# Substitutions in an antibody Fv against the Dis3 S1 domain

The target is the S1 motif domain of the exosome exonuclease Dis3 from Schizosaccharomyces pombe: GQALKGGVAEEDAYVIKVFKNGFVVFIARFGLEGIVYTKSLSSVLEPNVEYVEDEYKLNIEIRDQPKPQTVQIQMFQQVRVRVTTVRDEHSGKQKVQITLV

The starting Fv is: VH: EVQLVQSGAEVKKPGESLKISCKGSGYSFTNHLMGWVRQMPGKGLEWMGMILPFPGFSYYSEKFKVQVTISADKSISTAYLQWSSLKASDTAMYYCARLAFVKSLAVDYWGQGTLVTVSS VL: DIVMTQTPLSLSVTPGQPASISCRSSQSLDLEYGNLRLHWYLQKPGQSPQLLIYEASKRFSGVPDRFSGSGSGTDFTLKISRVEAEDVGVYYCMQGTQVGRTFGQGTKVEIK

A model of the two together, with the target as the first chain:
């Protein structure tokens, strides 16, 4: 893969697969795929997730705030993602984490 | 019906430039990657690279990275493969190849091929 | 680049007999989210290639059920349970992981 400056980058990406607990994006600048888990969309409370399989959609309610925020993810949607490199505590190896911006 | 129609055969001399085309129809052009594959006479298939037509990022195999340019014009659903200076070793059949995200980026449709002959 | 090695490179088959083609990758093609980026193509004489099997084992639309694919990791197999005259041509495996995209060398299938 390509090196990340400072270990962090914000990139345009496209949703190419949807499943119960996440979705896969194609990161346009790098031509690479990565997974985004719904858990990564909140820091305090687990999000409420409705998976609409017939429509290849996730309806995600983020409950970290007094007022819930709703995110809809569907096949072929363009999203912005944050790509970071982190060190796996167990292996010591670097891996890539992808979250929505 | 998905169709990929390539420009016609070319006979060129070394040092000349060339741009061949592949027009896609019957699908959403910007929702698929378009690849290019070389087949030298009597040889197997070689992946050259691909393009995401919008916003226009191209991705090359290392072998071809400096030898060709892959581009697209989404307004006419057409992808291009281009050489600035042809060599005799560029003589080959060139296929455009549609990649489908829903099939894990398998090539699900191929163009008919464009034969490029480069000789003195 | 991931090197894809096919065996055999040439296969001569009596009509109605089975055929088996192996494809080995230099690195595992397994992905965290489970989708295998291993695909099989047939190029009949004088034609463009055509998709047979995607994701190692899924038949493309219109492909007869005598074609089946299997495998994971580094070892993949395409099987034809009963070779017919229309199956003549060159078979290619292809990987499309994040490291790049590469084809195997091809396996020429002929009728005896």
């Amino acid at each position: 893969g390509q090196a990340l400056k400072g270990g962090v980058a914000e990139e345009d990406a496209y949703v190419i697969k949807v499943f119960k607990n996440g979705f896969v994006v194609f990161i346009a600048r790098f031509g690479l795929e990565g997974i985004v888990y719904t858990k990564s969309l909140s820091s305090v409370l687990e999000p409420n997730v409705e998976y609409v399989e017939d429509e290849y959609k996730l309806n995600i309610e983020i409950r970290d705030q007094p007022k819930p925020q709703t995110v809809q993810i569907q096949m072929f949607q363009q999203v912005r993602v944050r790509v970071t490199t982190v060190r796996d505590e167990h292996s010591g190896k670097q891996k890539v984490q992808i979250t929505l911006v | 019906e998905v169709q990929l129609v390539q420009s016609g055969a070319e006979v060129k001399k070394p040092g000349e430039s060339l741009k061949i085309s592949c027009k896609g129809s019957g699908y959403s052009f910007t929702n698929h990657l378009m690849g290019w594959v070389r087949q030298m006479p009597g040889k197997g298939l070689e992946w050259m690279g691909m393009i995401l037509p919008f916003p226009g990022f191209s991705y090359y195999s290392e072998k071809f990275k400096v030898q060709v340019t892959i581009s697209a014009d989404k307004s006419i659903s057409t992808a291009y493969l281009q050489w600035s200076s042809l060599k005799a070793s560029d003589t080959a059949m060139y296929y455009c190849a549609r990649l489908a995200f829903v099939k894990s980026l398998a090539v699900d449709y191929w163009g008919q091929g464009t034969l490029v002959t480069v000789s003195s | 680049d991931i090197v894809m090695t096919q065996t055999p490179l040439s296969l001569s088959v009596t009509p109605g007999q089975p055929a088996s083609i192996s494809c080995r990758s230099s690195q595992s093609l397994d992905l965290e989210y489970g989708n295998l980026r291993l695909h099989w193509y047939l190029q009949k004489p004088g034609q463009s290639p055509q998709l047979l099997i995607y994701e190692a084992s899924k038949r493309f639309s219109g492909v007869p059920d005598r074609f089946s694919g299997s495998g994971s990791g580094t070892d993949f197999t395409l099987k034809i349970s009963r070779v017919e005259a229309e199956d003549v041509g060159v078979y290619y495996c292809m990987q499309g992981t994040q490291v790049g995209r590469t084809f195997g060398q091809g396996t020429k299938v002929e009728i005896k």

The site comprises target strand residues Y14, I16, K17, V24, F26, G31, L32, E33, I35 and F76, and loop residues A28, R29, F30 and M75. Binder residues are marked HC (heavy chain) or LC (light chain) and numbered sequentially along each chain; unmarked residues belong to the target. All structures and effects on binding are computed predictions, not measurements.

## Round 1: LC G96S

LC G96, in CDR-L3, has no lasting target contact. In silico, LC G96S should raise affinity, and it is carried forward.

The serine makes no lasting contact either, but HC N31 now meets F76 and HC P55 meets A28. Replacing a flexible glycine may act indirectly, by adjusting the loops.

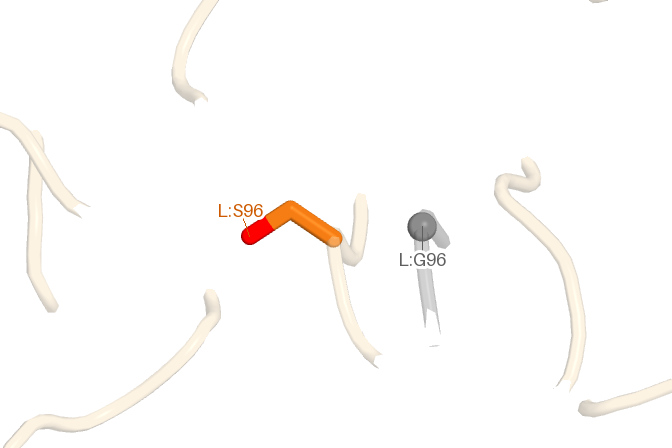
LC G96S, with no target residue near enough to draw; close-ups show old side chains in gray, new ones in orange and target residues in blue. Dashes in these pictures mark polar contacts in a single prediction; the description keeps to bonds found in a majority of the models.

## Round 2: HC N31H

The binder is altered by HC N31H, in CDR-H1, where asparagine rests against F76. Its predicted grip stays about the same, and the substitution is not kept.

Histidine also rests against F76, suggesting that either side chain can supply this contact.

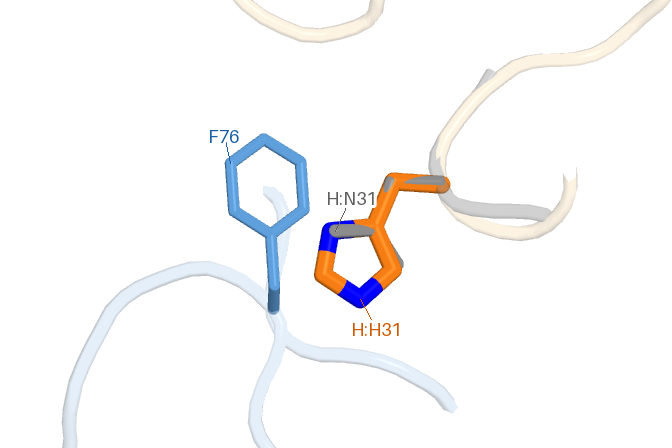
HC N31H beside target F76.

## Round 3: HC Y59W + LC Y33L + LC Q98D + LC R101N

HC Y59 covers F26, F30 and G31 and hydrogen-bonds to the A28 backbone. LC Y33 contacts F19, V24 and I35 and hydrogen-bonds to E33. LC Q98 lies along L32 and E33, bonding to the latter's backbone, while LC R101 has no regular partner. On evaluation, this binder is predicted to bind far more weakly than the running best.

No reliable pose emerges. Lost hydrogen bonds are a plausible cause, but no single substitution can be blamed.

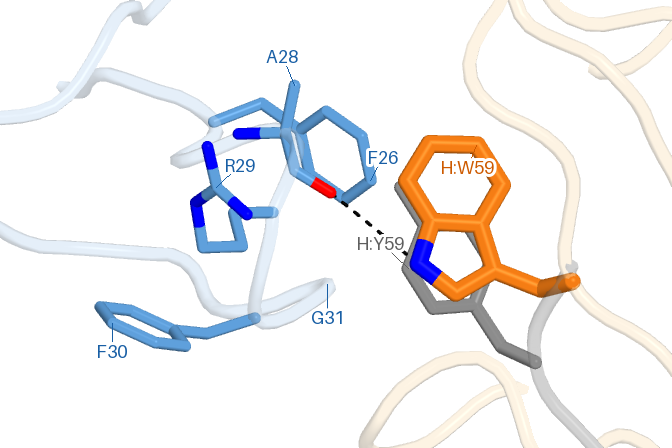
HC Y59W with target F26, A28, R29, F30 and G31.

## Round 4: HC F54L + HC F57K + HC V102A + LC Q98V

HC F54 grazes Y14, HC F57 lies against A28 and R29, HC V102 meets M75, and LC Q98 engages L32 and E33. The modelled effect on binding, judged against the running best, is a large reduction.

The complex is too uncertain for contacts to be read. Valine lacks glutamine's hydrogen-bonding amide, and lysine may be repelled by R29.

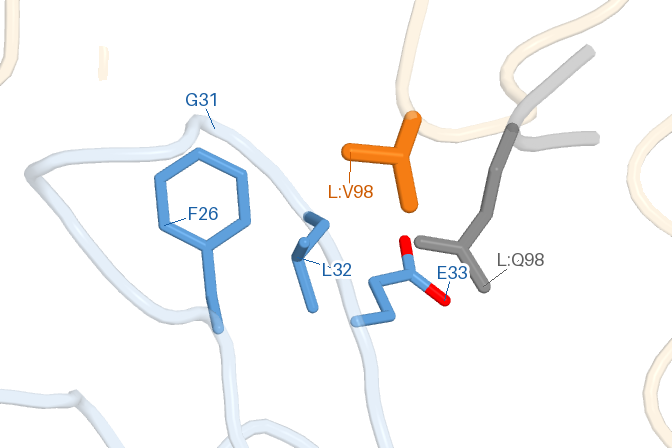
LC Q98V with target F26, G31, L32 and E33.

## Round 5: HC P55F + HC F57E + LC K58N + LC Q98F

HC P55 and HC F57, both in CDR-H2, share A28, and the latter also reaches R29. LC K58 has no stable contact, while LC Q98 bonds to the E33 backbone. The variant is expected to bind far less tightly than the running best.

The binder cannot be placed with confidence. Added bulk and a lost hydrogen bond may both contribute.

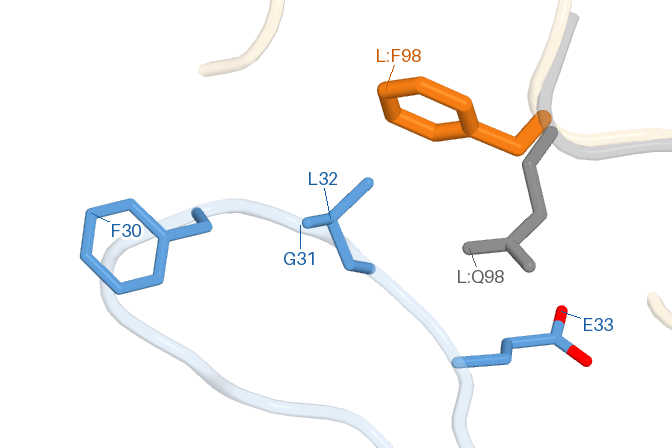
LC Q98F, laid onto the earlier design's pose, with target F30, G31, L32 and E33.

## Round 6: LC Q98Y

LC Q98, in CDR-L3, contacts L32 and E33 and hydrogen-bonds to the E33 backbone. In silico, LC Q98Y should lower affinity.

Tyrosine keeps L32 but loses E33, and HC P55 parts from A28. A flexible amide probably reaches the strand's backbone in a way that a rigid ring cannot.

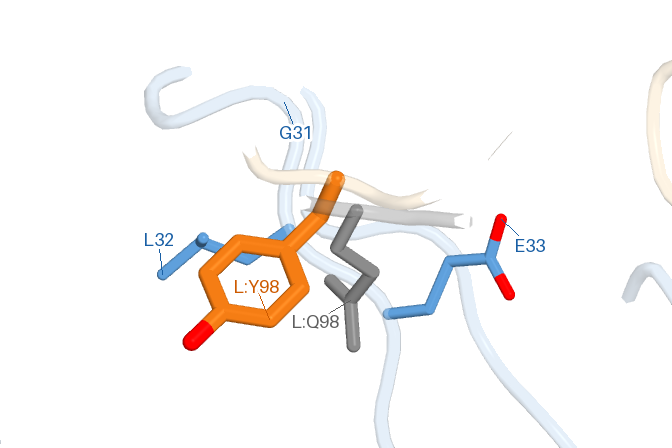
LC Q98Y with target G31, L32 and E33.

## Round 7: HC F54Q

The binder is altered by HC F54Q, in CDR-H2, where phenylalanine only brushes Y14. Its computed grip is essentially unchanged, and the running best stands.

Glutamine hydrogen-bonds to Y14 through its backbone, which requires no particular side chain. The ring appears to contribute little in this setting.

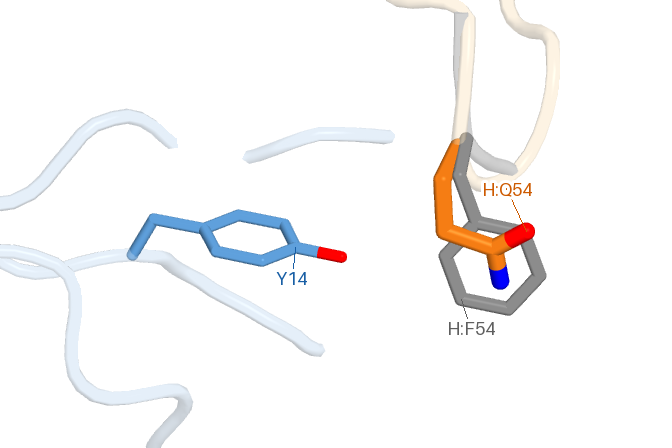
HC F54Q beside target Y14.

## Round 8: HC F57T

HC F57 lies across the target loop at A28 and R29. The threonine variant is predicted to bind more weakly than the running best.

Threonine only skims A28 and no longer reaches R29. It is probably too short to replace the broad aromatic face.

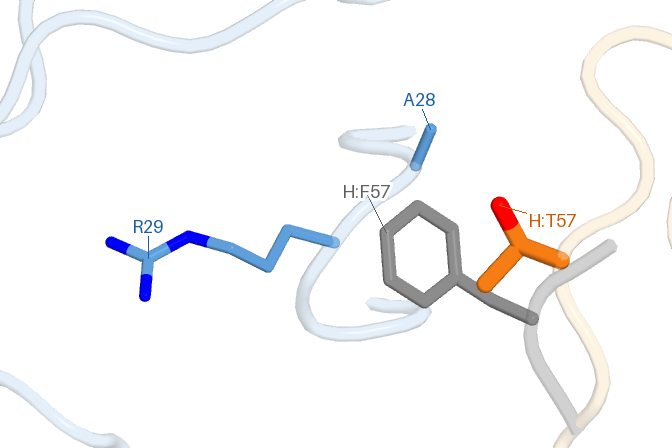
HC F57T with target A28 and R29.

## Round 9: LC Q98T

LC Q98T shortens the polar side chain that engages L32 and the E33 backbone. Its predicted effect on binding is a reduction.

Threonine holds no lasting contact, although neighbouring LC V99 now meets G31. Together with round 6, this suggests that a polar group needs suitable reach and geometry to bond here.

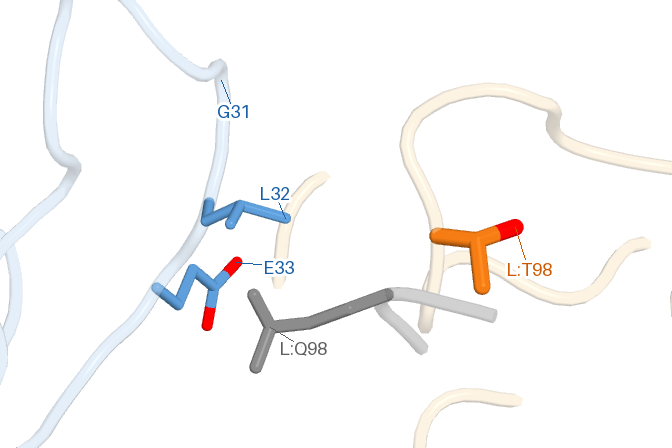
LC Q98T with target G31, L32 and E33.

## Round 10: HC N31H + HC L52F + HC P55S + HC V107I

HC N31 touches F76, HC L52 spans Y14, F26 and A28, and HC P55 meets A28. HC V107, in CDR-H3, has no regular partner. The variant is expected to bind more tightly than the running best, and all four substitutions are carried forward.

HC H31 keeps F76, HC F52 contacts Y14 and F26, HC S55 only grazes A28, and HC I107 gains no partner. HC F54 now settles against Y14. Closer aromatic packing could explain the gain, but the credit cannot be assigned; HC N31H alone looks neutral in round 2.

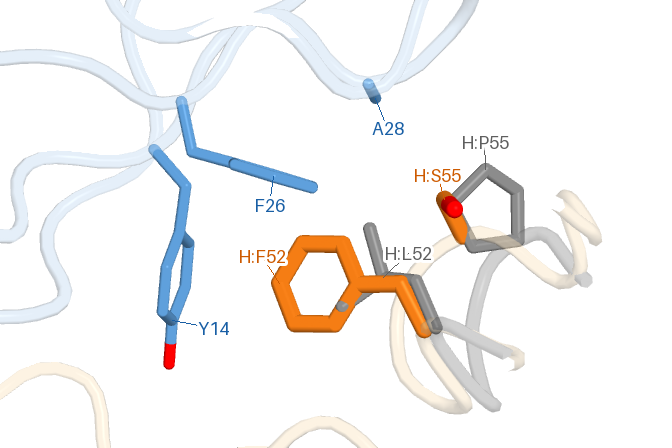
HC L52F + HC P55S with target Y14, F26 and A28.

## Round 11: HC T30Y + HC F101M + LC Y33A + LC N35G

HC T30 has no stable contact, whereas HC F101, in CDR-H3, covers I16, F26 and F76. In CDR-L1, LC Y33 contacts V24 and I35 and hydrogen-bonds to E33, and LC N35 bonds to K17. In silico, these substitutions should lower affinity sharply.

HC Y30 finds no partner, HC M101 keeps only I16, LC A33 keeps only I35, and LC G35 scarcely reaches K17. The combined loss of hydrophobic cover and hydrogen bonds is the likely cause.

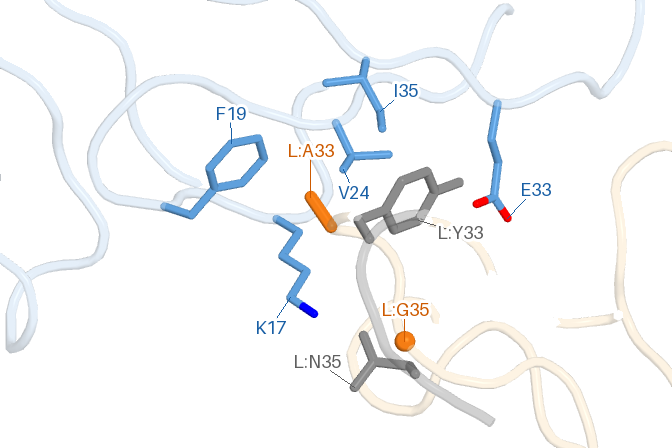
LC Y33A + LC N35G with target K17, F19, V24, E33 and I35.

## Round 12: HC H31L + HC L33D + LC E32D + LC R37M

HC H31 rests on F76 and HC L33 on F26. LC E32 brushes I35 and Y37, and LC R37 forms a salt bridge with E33. With all four altered, the binder's predicted grip is greatly loosened.

No dependable pose results. Placing a charge against nonpolar F26 and removing the countercharge for E33 could each be costly.

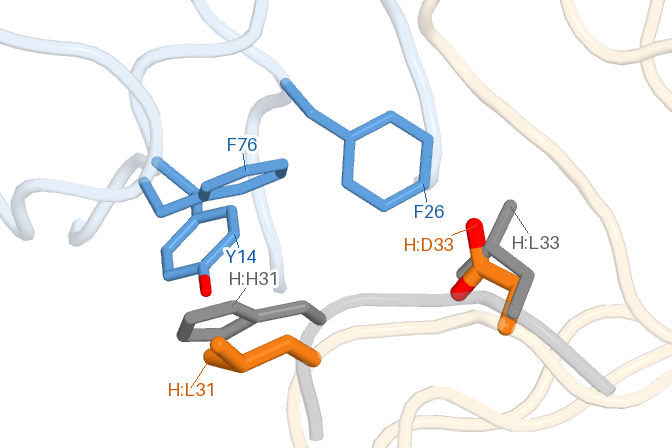
HC H31L + HC L33D, laid onto the earlier design's pose, with target Y14, F26 and F76.

## Round 13: HC F52L + HC F54Q + LC N35D + LC Q98T

HC F52 contacts Y14 and F26, and HC F54 contacts Y14. LC N35 hydrogen-bonds to K17, and LC Q98 to the E33 backbone. This binder is predicted to bind about as strongly as the running best and is not kept.

HC L52 and HC Q54 preserve their predecessors' contacts. LC D35 forms a salt bridge with K17, while LC T98 touches L32 and E33 without the hydrogen bond. Since LC Q98T alone is unfavorable in round 9, gains elsewhere may offset it.

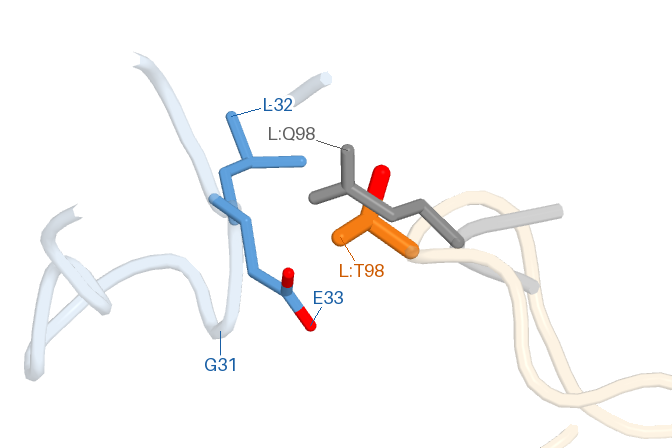
LC Q98T beside target G31, L32 and E33.

## Round 14: HC F54Q

HC F54 now sits against Y14, which it only brushes in round 7. The computed effect of HC F54Q on binding, judged against the running best, is an improvement, and the substitution is carried forward.

Glutamine also sits against Y14, so the contacts do not explain the gain. The contrast with round 7 suggests a dependence on the substitutions adopted in round 10.

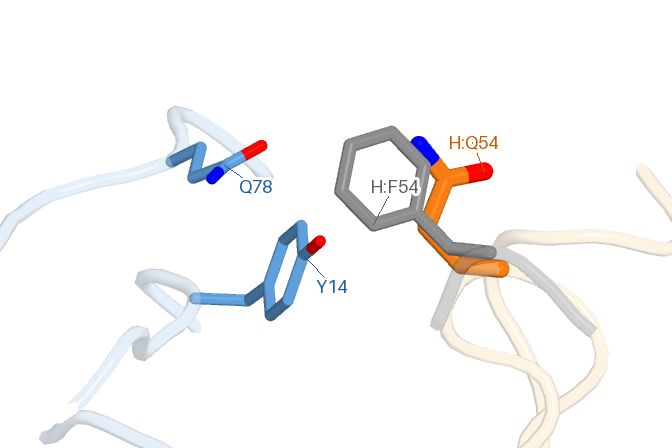
HC F54Q with target Y14 and Q78.

## Round 15: HC V102K

HC V102, in CDR-H3, makes only glancing contact with M75. The HC V102K variant is expected to bind about as well as the running best and is not adopted.

Lysine lies against Y56 and M75. The extra packing may be offset by the cost of ordering a long, charged side chain.

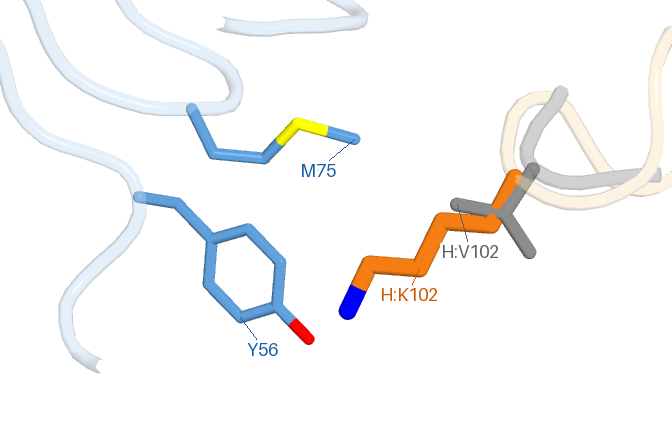
HC V102K with target Y56 and M75.

## Round 16: HC F52G + HC F57Y + HC F101S + LC E32I

HC F52 covers Y14 and F26, HC F57 covers A28 and R29, and HC F101 covers I16 and F26. LC E32 has no lasting contact. In silico, this combination should lower affinity greatly.

The binder adopts a different pose: HC G52 and HC Y57 graze E33, HC S101 skims Y14 and A28, and LC I32 meets Q72. Stripping the rings from around F26 probably undermines the original arrangement, though no substitution is isolated.

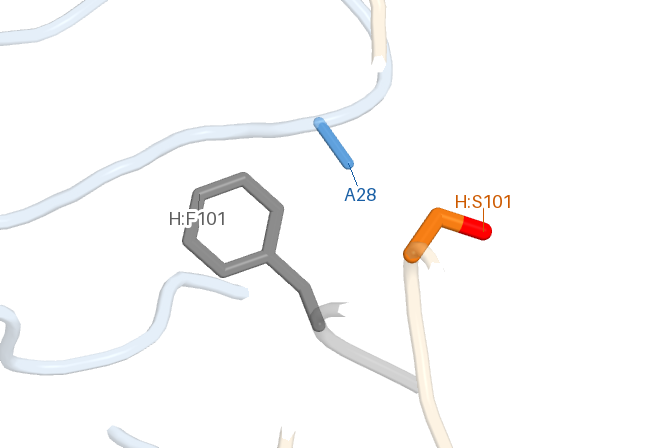
HC F101S near target A28, with the old binder laid onto the new pose.

## Round 17: HC L99V

The binder is altered by HC L99V, at a CDR-H3 position without stable target contact. Its modelled grip stays much as it is, and the running best stands.

Valine likewise finds no partner, so this conservative exchange probably leaves the interface undisturbed.

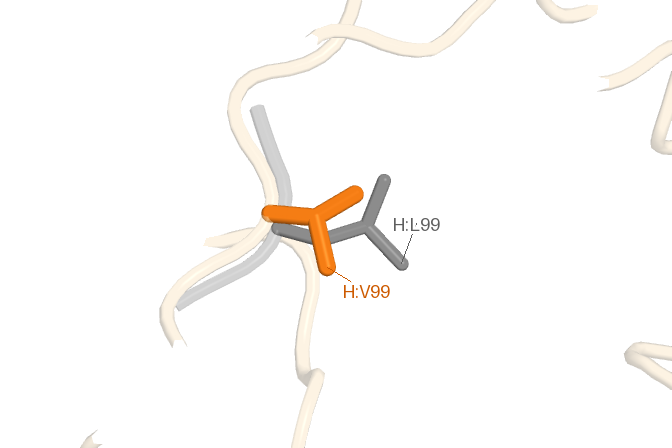
HC L99V, with no target residue near enough to draw.

## The final design and what the target wants

The overall best carries HC N31H + HC L52F + HC F54Q + HC P55S + HC V107I + LC G96S. It is predicted to bind far better than the start, with moderate confidence in the modelled interface.

Its sequence is: VH: EVQLVQSGAEVKKPGESLKISCKGSGYSFTHHLMGWVRQMPGKGLEWMGMIFPQSGFSYYSEKFKVQVTISADKSISTAYLQWSSLKASDTAMYYCARLAFVKSLAIDYWGQGTLVTVSS VL: DIVMTQTPLSLSVTPGQPASISCRSSQSLDLEYGNLRLHWYLQKPGQSPQLLIYEASKRFSGVPDRFSGSGSGTDFTLKISRVEAEDVGVYYCMQSTQVGRTFGQGTKVEIK

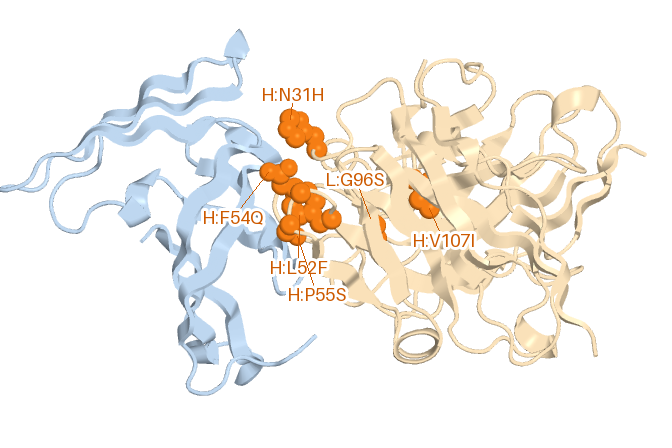
The final complex, with the target pale blue, the binder pale orange and side chains that differ from the start as orange spheres.

The predictions favor large hydrophobic side chains over Y14, I16 and F26, supplied by HC L33, HC F52 and HC F101. They also favor aromatic cover from HC F57 and HC Y59 around A28, and from LC Y33 over V24 and I35. Of these positions, only HC 57 is tested alone. Nearby, histidine or asparagine at HC 31 suits F76, and glutamine at HC 54 is preferred beside Y14 in the final background.

The favored polar contacts are LC Q98 to the E33 backbone, positively charged LC R37 to the E33 carboxylate, and LC N35, or possibly aspartate there, to K17. The predictions disfavor threonine at HC 57, tyrosine or threonine alone at LC 98, and combinations that strip the aromatic cover, put charge against F26 or remove the salt bridge to E33.